A tyrosine on a surface loop, flanked by charged and hydrophobic side chains, marks this site on the thioredoxin domain of Arabidopsis thaliana protein disulfide isomerase-like 1-5. Facing it is a 68-residue, two-helix minibinder. Every structure and binding outcome here is computed, and none comes from an assay.

Target: LQEDRPEQQSEAETVSKAQRIVLELNGDYTKRVIDGNEFVMVLGYAPWCARSAELMPRFAEAATALKEIGSSVLMAKIDGDRYSKIASELEIKGFPTLLLFVNGTSLTYNGGSSAEDIVIWVQKKTG

Starting binder: SRRARIKAEIARTEYRLERAFDAFMYLWNLMVANGGRASDAFEETIYRLYRMMMAYSDRLEALRAQLQ

Co-folded model of the target and the binder:
Amino acid sequence: LQEDRPEQQSEAETVSKAQRIVLELNGDYTKRVIDGNEFVMVLGYAPWCARSAELMPRFAEAATALKEIGSSVLMAKIDGDRYSKIASELEIKGFPTLLLFVNGTSLTYNGGSSAEDIVIWVQKKTG
Amino acid sequence: SRRARIKAEIARTEYRLERAFDAFMYLWNLMVANGGRASDAFEETIYRLYRMMMAYSDRLEALRAQLQ
Repeated sequence: LQEDRPEQQSEAETVSKAQRIVLELNGDYTKRVIDGNEFVMVLGYAPWCARSAELMPRFAEAATALKEIGSSVLMAKIDGDRYSKIASELEIKGFPTLLLFVNGTSLTYNGGSSAEDIVIWVQKKTG
Repeated sequence: SRRARIKAEIARTEYRLERAFDAFMYLWNLMVANGGRASDAFEETIYRLYRMMMAYSDRLEALRAQLQ
């Protein structure tokens, strides 16, 4: 979904709106986001990767759920193919990769791909 | 010179990115402090700042490429 295009359906609009709360990272502010916040969860993705595409809506659903319960975690994503140097520095070694940065130090997520699985794990590590 | 003009534009764009980023983070942290709840208008403001951050960053990438 393109963030700057109108969505046709209420379901598509809901998914696009949920994606608004996942911050896209790049070369200009990734380090500041990760170093400036206690908890940042990063989805390292590639636009050509089918498994990344399948995970993306569930990551956005997790972001919505975490926001609704007042979690302080900032949910973010980075195109690790486009920003390969940054991805390497963050230790994103494949796609998709989910990392939780705790005061700048990463923990790898190796759990299930559902939004609930992500939420439960994040709450355990940040709560 | 052309190089000096590009470097000046980079500096201006970096400043604008910094202001947009600071505003975004401020509002995001306010939303978090309110239990993740915000009016549609408040969330639209956060989204617009995020879009500005993306646009300034894309511009910086293009400008920096002109110095190579």

That tyrosine is the target's Y29, which meets binder L17 and F21 from the first helix and M53 from the second. Each mutant is built on and compared with the reference, the best design so far, beginning with the starting binder.

## G35A

How does binding shift, if at all, with G35A? It isn't predicted to shift. This binder loop position only grazes target K67, E68 and G70, and alanine merely brushes G70, so glycine stays.

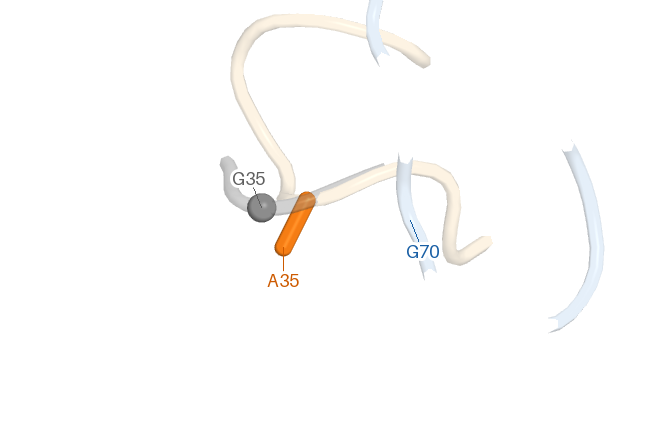
G35A beside target G70, with the old residue in gray, the new in orange and the target in blue. The close-ups each come from a single predicted structure, whose polar contacts are dashed; the description keeps to bonds found in a majority of the models.

## D22Y/W28H

Suppose we swap in D22Y/W28H: is that an upgrade? No, the prediction is a wash, and neither is kept. The first helix loses its salt bridges from D22 and E18 to target R32, while histidine takes over tryptophan's packing against target L74.

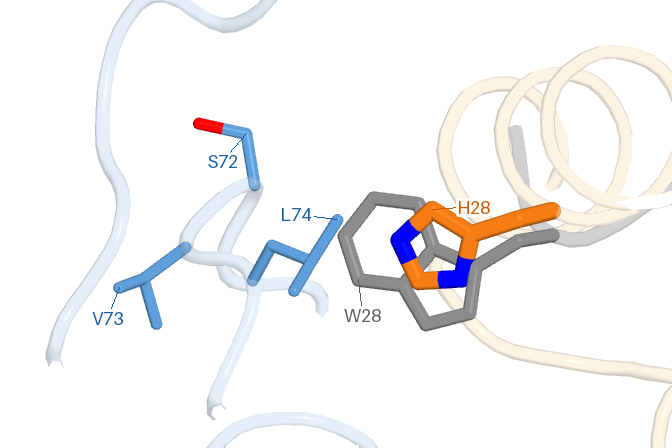
W28H with target S72, V73 and L74.

## S57D

Would you expect S57D to loosen the binder's hold? Yes, the modelled hold loosens sharply. This second-helix serine hydrogen-bonds to target N26 and D28. The mutant has no reliable pose, but repulsion between the new aspartate and D28 is a plausible cause.

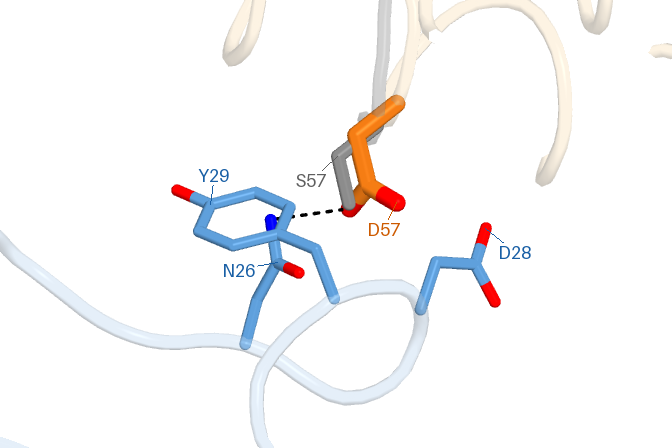
S57D with target N26, D28 and Y29.

## M25N

If M25N is the only difference from the reference, does binding stay the same? Yes, roughly, in the prediction. Packing against target L74 gives way to hydrogen bonds from binder N25 and N29 to target N37. These may offset the losses, which include binder F21's contact with target Y29 and binder D22's salt bridge. Methionine stays.

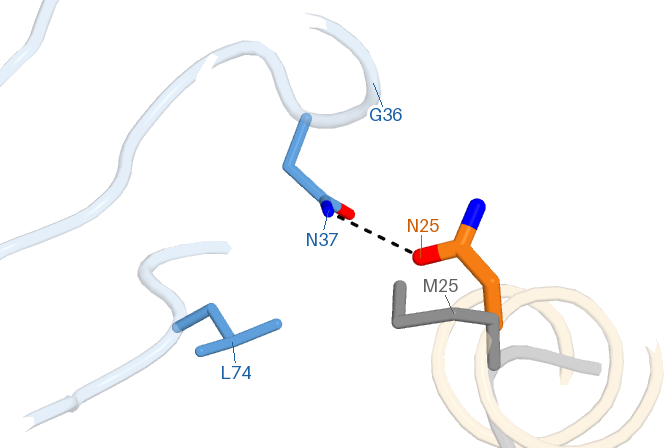
M25N with target G36, N37 and L74.

## E18Q

Would dropping E18Q mean missing a better binder? No, it is expected to bind about the same. Glutamine gives up the salt bridge and hardly meets target R32, suggesting that this bridge adds little.

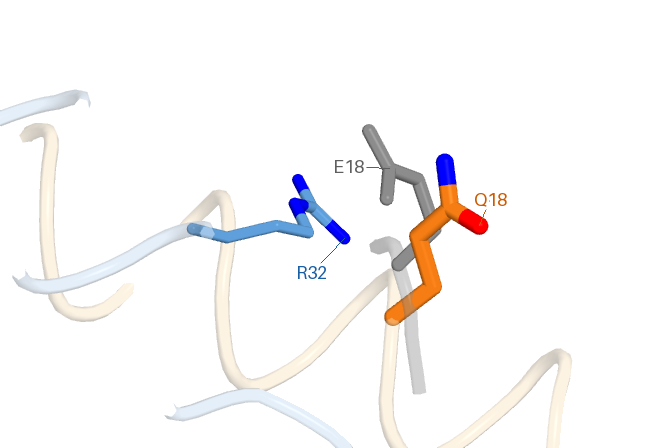
E18Q beside target R32.

## F21D/L60K

What verdict does F21D/L60K get? Unfavorable: predicted binding falls steeply, with no trustworthy pose. Binder F21 rests against target Y29, R32 and V33, while L60 skims target D28. Burying an aspartate could be costly, but the two substitutions can't be separated.

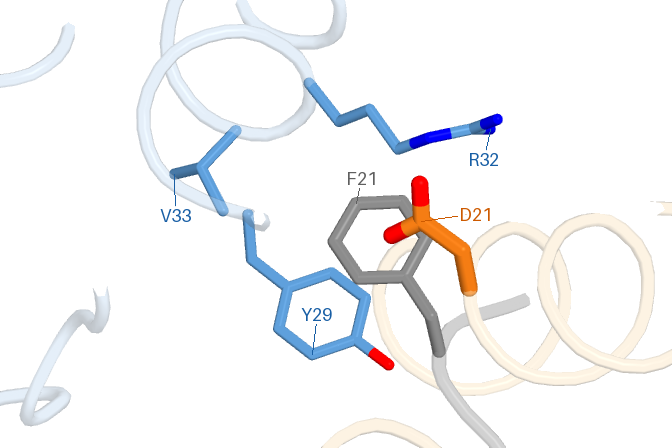
F21D with target Y29, R32 and V33.

## L60E

Does binding move with L60E? It moves far downward in the prediction, and the pose is uncertain. The leucine's slight contact explains little, though glutamate may be repelled by the nearby target D28.

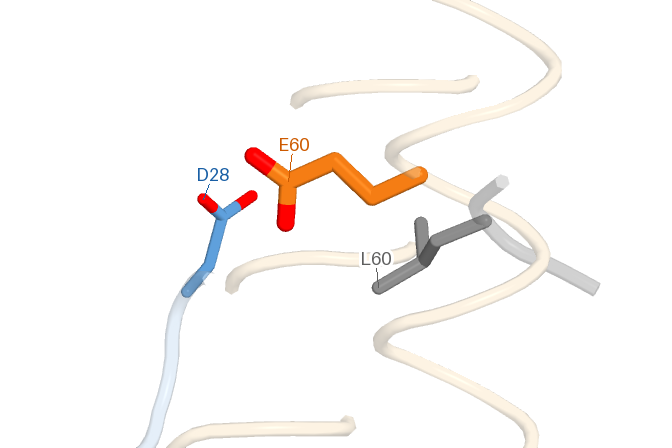
L60E beside target D28.

## Y47R

Would swapping in Y47R be an upgrade? No, it is a large predicted downgrade. This second-helix tyrosine lies against target R20. No dependable pose emerges for the mutant, possibly because it brings two positive charges together.

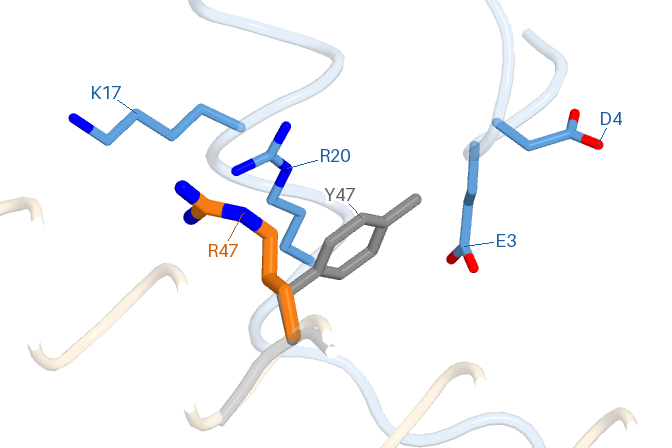
Y47R, laid onto the earlier design's pose, with target E3, D4, K17 and R20.

## E18D/Y50R

Would you expect E18D/Y50R to loosen the hold? No, it tightens the modelled hold greatly, and this mutant becomes the reference.

Binder D18 keeps the salt bridge to target R32. On the second helix, Y50 lies against target L23 and E24 and hydrogen-bonds to the E24 backbone. Arginine instead meets target I21 and L23 and bonds to the backbone of R20 and V22. Its several hydrogen-bond donors may suit that stretch, but neither substitution can take sole credit.

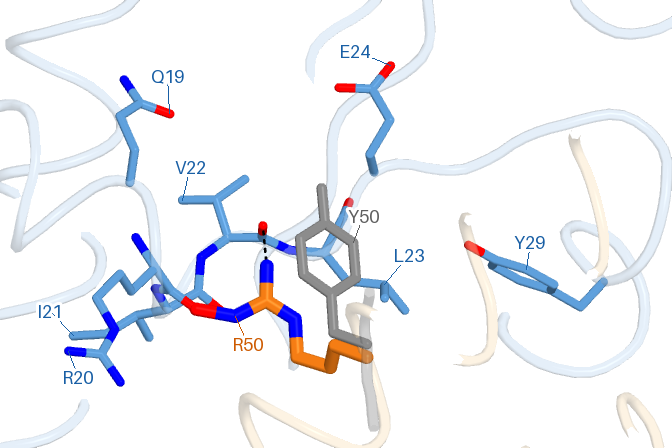
Y50R with target Q19 through E24 and Y29.

## F21V

With F21V as the only difference, does binding remain the same? Yes, computed binding is about level, and F21 stays. Valine still meets target Y29 and R32 but misses V33. Binder M25 gains a contact with target G36, perhaps compensating, while binder M31 and G36 let go of target K67.

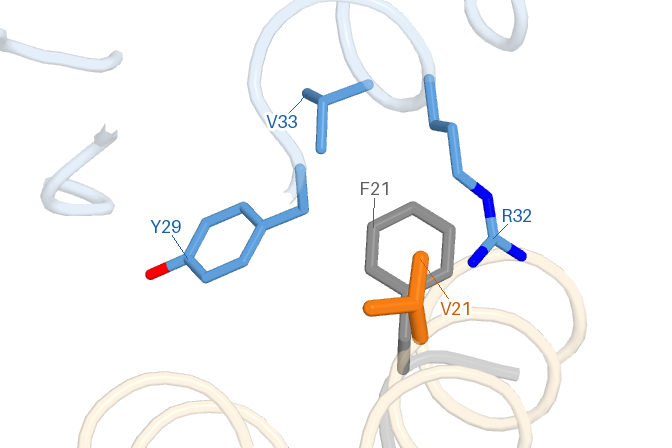
F21V with target Y29, R32 and V33.

## E43F

Would leaving out E43F cost us a better binder? No, predicted binding declines sharply. This second-helix position trades its salt bridge with target K67 for packing against target R20. Binder W28 gains a contact with target I21, but binder G36 and D58 lose their links to target K67 and R82, respectively. The added packing seems a poor substitute.

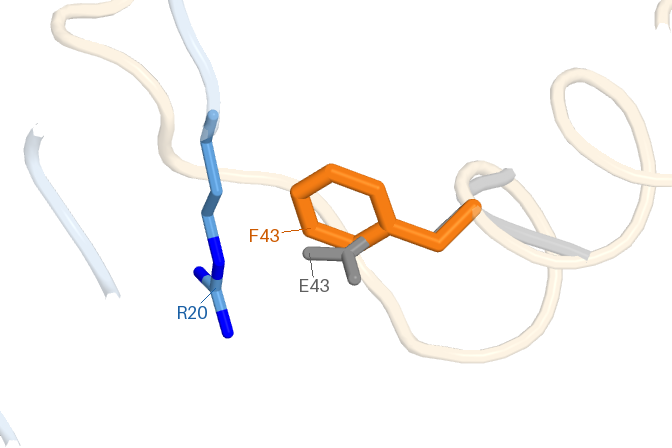
E43F beside target R20, with the old binder laid onto the new pose.

## E43K

What is the verdict on E43K? Strongly unfavorable for predicted binding, with no reliable pose. Lysine puts a positive charge where glutamate pairs with target K67. Both substitutions at this position remove the acid, which suggests the salt bridge matters.

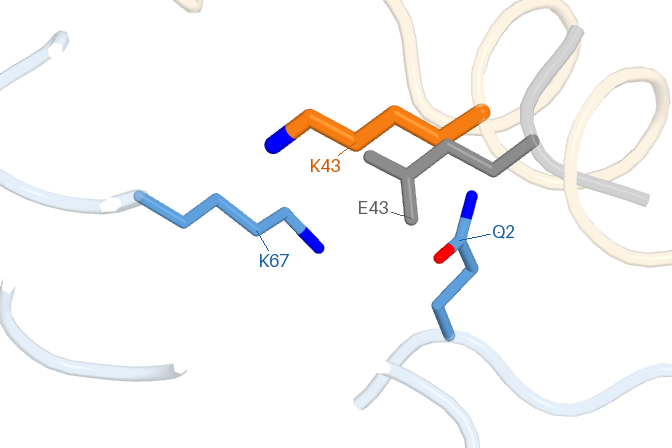
E43K with target Q2 and K67.

## L17H/F21L

Which way, if any, does L17H/F21L shift binding? Far downward, by the prediction. Both positions still touch target Y29, but binder position 17 loses target D28 and position 21 loses target V33. Binder S57's packing with D28 also goes, as do the links from binder M31 and G36 to target K67. Since valine is tolerated at 21, suspicion leans toward L17H, without proof.

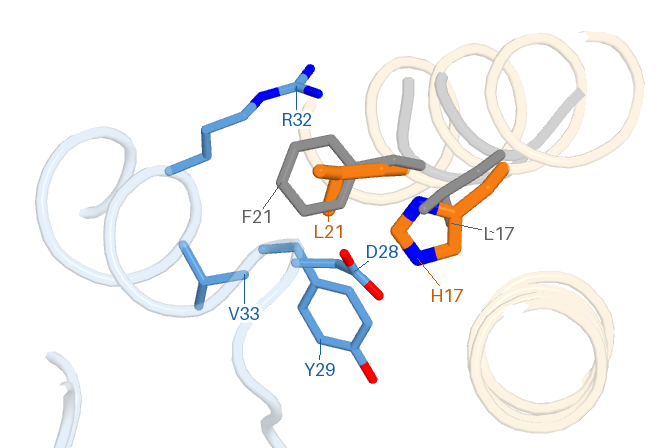
L17H/F21L with target D28, Y29, R32 and V33.

## F24Y

Suppose F24Y goes in: is it an upgrade? Yes, a predicted upgrade, and it joins the reference. The first-helix ring stays against target L23 but leaves L74, and binder R50 loses its hydrogen bond to the target's V22 backbone. These contacts don't explain the gain.

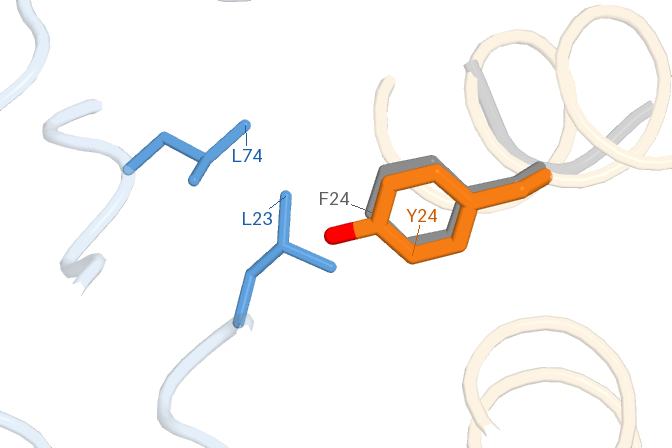
F24Y with target L23 and L74.

## F21W

Should we expect F21W to loosen the grip? Yes, the modelled grip is much looser. Tryptophan keeps target R32 and V33 but loses Y29. Binder D22 also loses its salt bridge, and binder Y24 parts from target L23, so the larger ring may crowd this helix out of position.

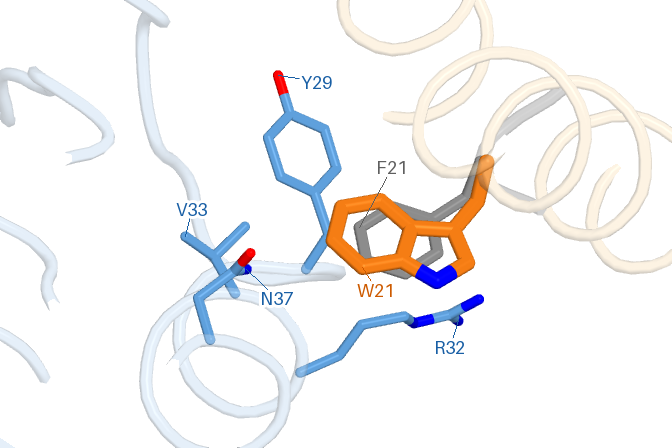
F21W with target Y29, R32, V33 and N37.

## W28S

If only W28S changes, does binding stay put? No, it is predicted to decrease. Tryptophan leans on target L74, whereas serine makes no lasting contact. Histidine keeps that contact in the neutral D22Y/W28H mutant, so reaching L74 may be what counts.

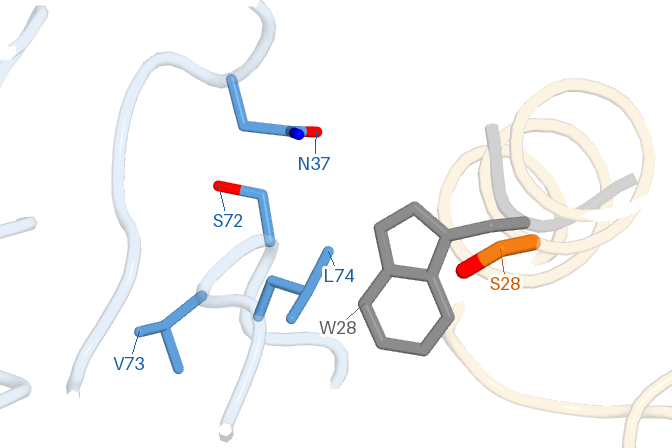
W28S with target N37, S72, V73 and L74.

## R50H

Would skipping R50H mean missing a better binder? Yes, it is predicted to bind better and becomes the reference. Arginine, now bonded to the backbone of target R20 and I21, gives way to a histidine that nestles against target L23 and E24 and hydrogen-bonds to the E24 backbone. A compact polar ring may fit well here, but the starting tyrosine makes the same contacts, so they can't be the whole explanation.

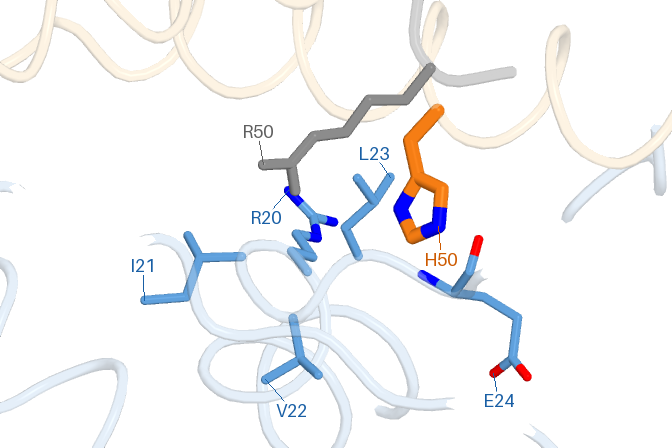
R50H with target R20 through E24.

## L17N/H50Y

What verdict would you give L17N/H50Y? Unfavorable: computed binding drops a long way. Asparagine touches and hydrogen-bonds to target Y29, but binder positions 17 and 57 both stop packing against target D28. Tyrosine keeps target L23 and E24 but lacks the backbone hydrogen bond. Either substitution could be responsible.

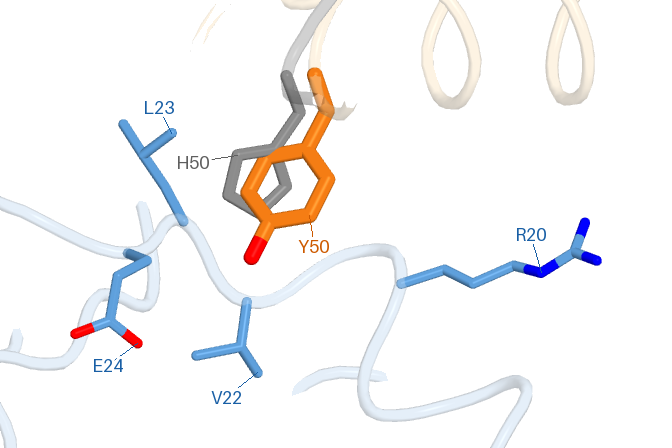
H50Y with target R20, V22, L23 and E24.

## L17Y/E61M

How does binding respond, if at all, to L17Y/E61M? The prediction shifts steeply downward. Binder Y17 meets target N26 and Y29 but leaves D28. Methionine merely rests against target R82, giving up glutamate's salt bridge there and its hydrogen bond and packing with target Y83. Binder D18 and W28 gain contacts while H50, M53 and S57 lose some, so the cause is hard to assign.

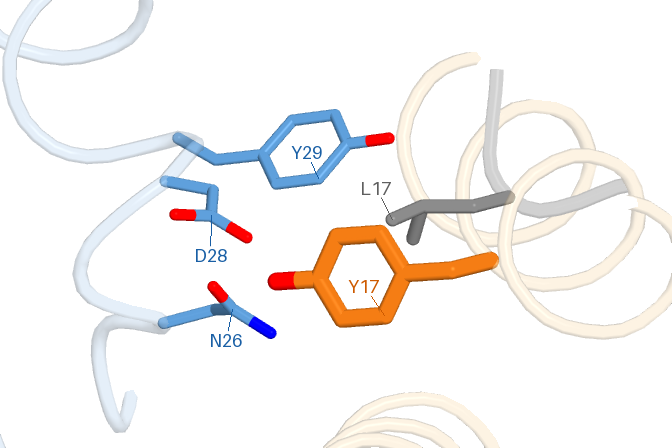
L17Y with target N26, D28 and Y29.

## What this target wants

The best design in the series carries E18D/F24Y/Y50H. It is predicted to bind far better than the start, with a confidently modelled interface.

Final binder: SRRARIKAEIARTEYRLDRAFDAYMYLWNLMVANGGRASDAFEETIYRLHRMMMAYSDRLEALRAQLQ

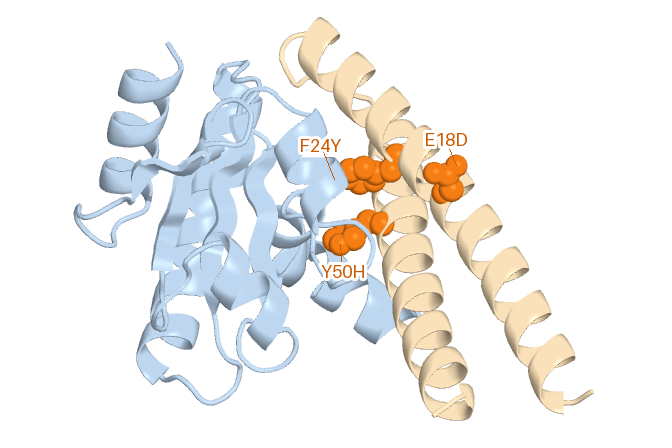
The final complex, with the target in pale blue, the binder in pale orange and side chains that differ from the start as orange spheres.

On the binder's first helix, the predictions favor hydrophobic packing around target Y29. Position 21 accepts phenylalanine or valine, while tryptophan fares badly. Leucine looks safest at 17, although it is only ever replaced alongside another substitution. Tyrosine is preferred at 24, against target L23, and position 28 seems to need enough bulk to reach target L74. The salt bridges to target R32 appear more dispensable.

On the second helix, the predictions favor histidine at 50 against target L23 and E24, glutamate at 43 opposite target K67, tyrosine at 47 against target R20, and serine at 57 between target N26 and D28. Keeping binder E61 paired with target R82 is prudent, though its effect is never isolated. Above all, they argue against setting like charges face to face: avoid acids at 57 and 60 near target D28, and positive side chains at 43 and 47 near target K67 and R20.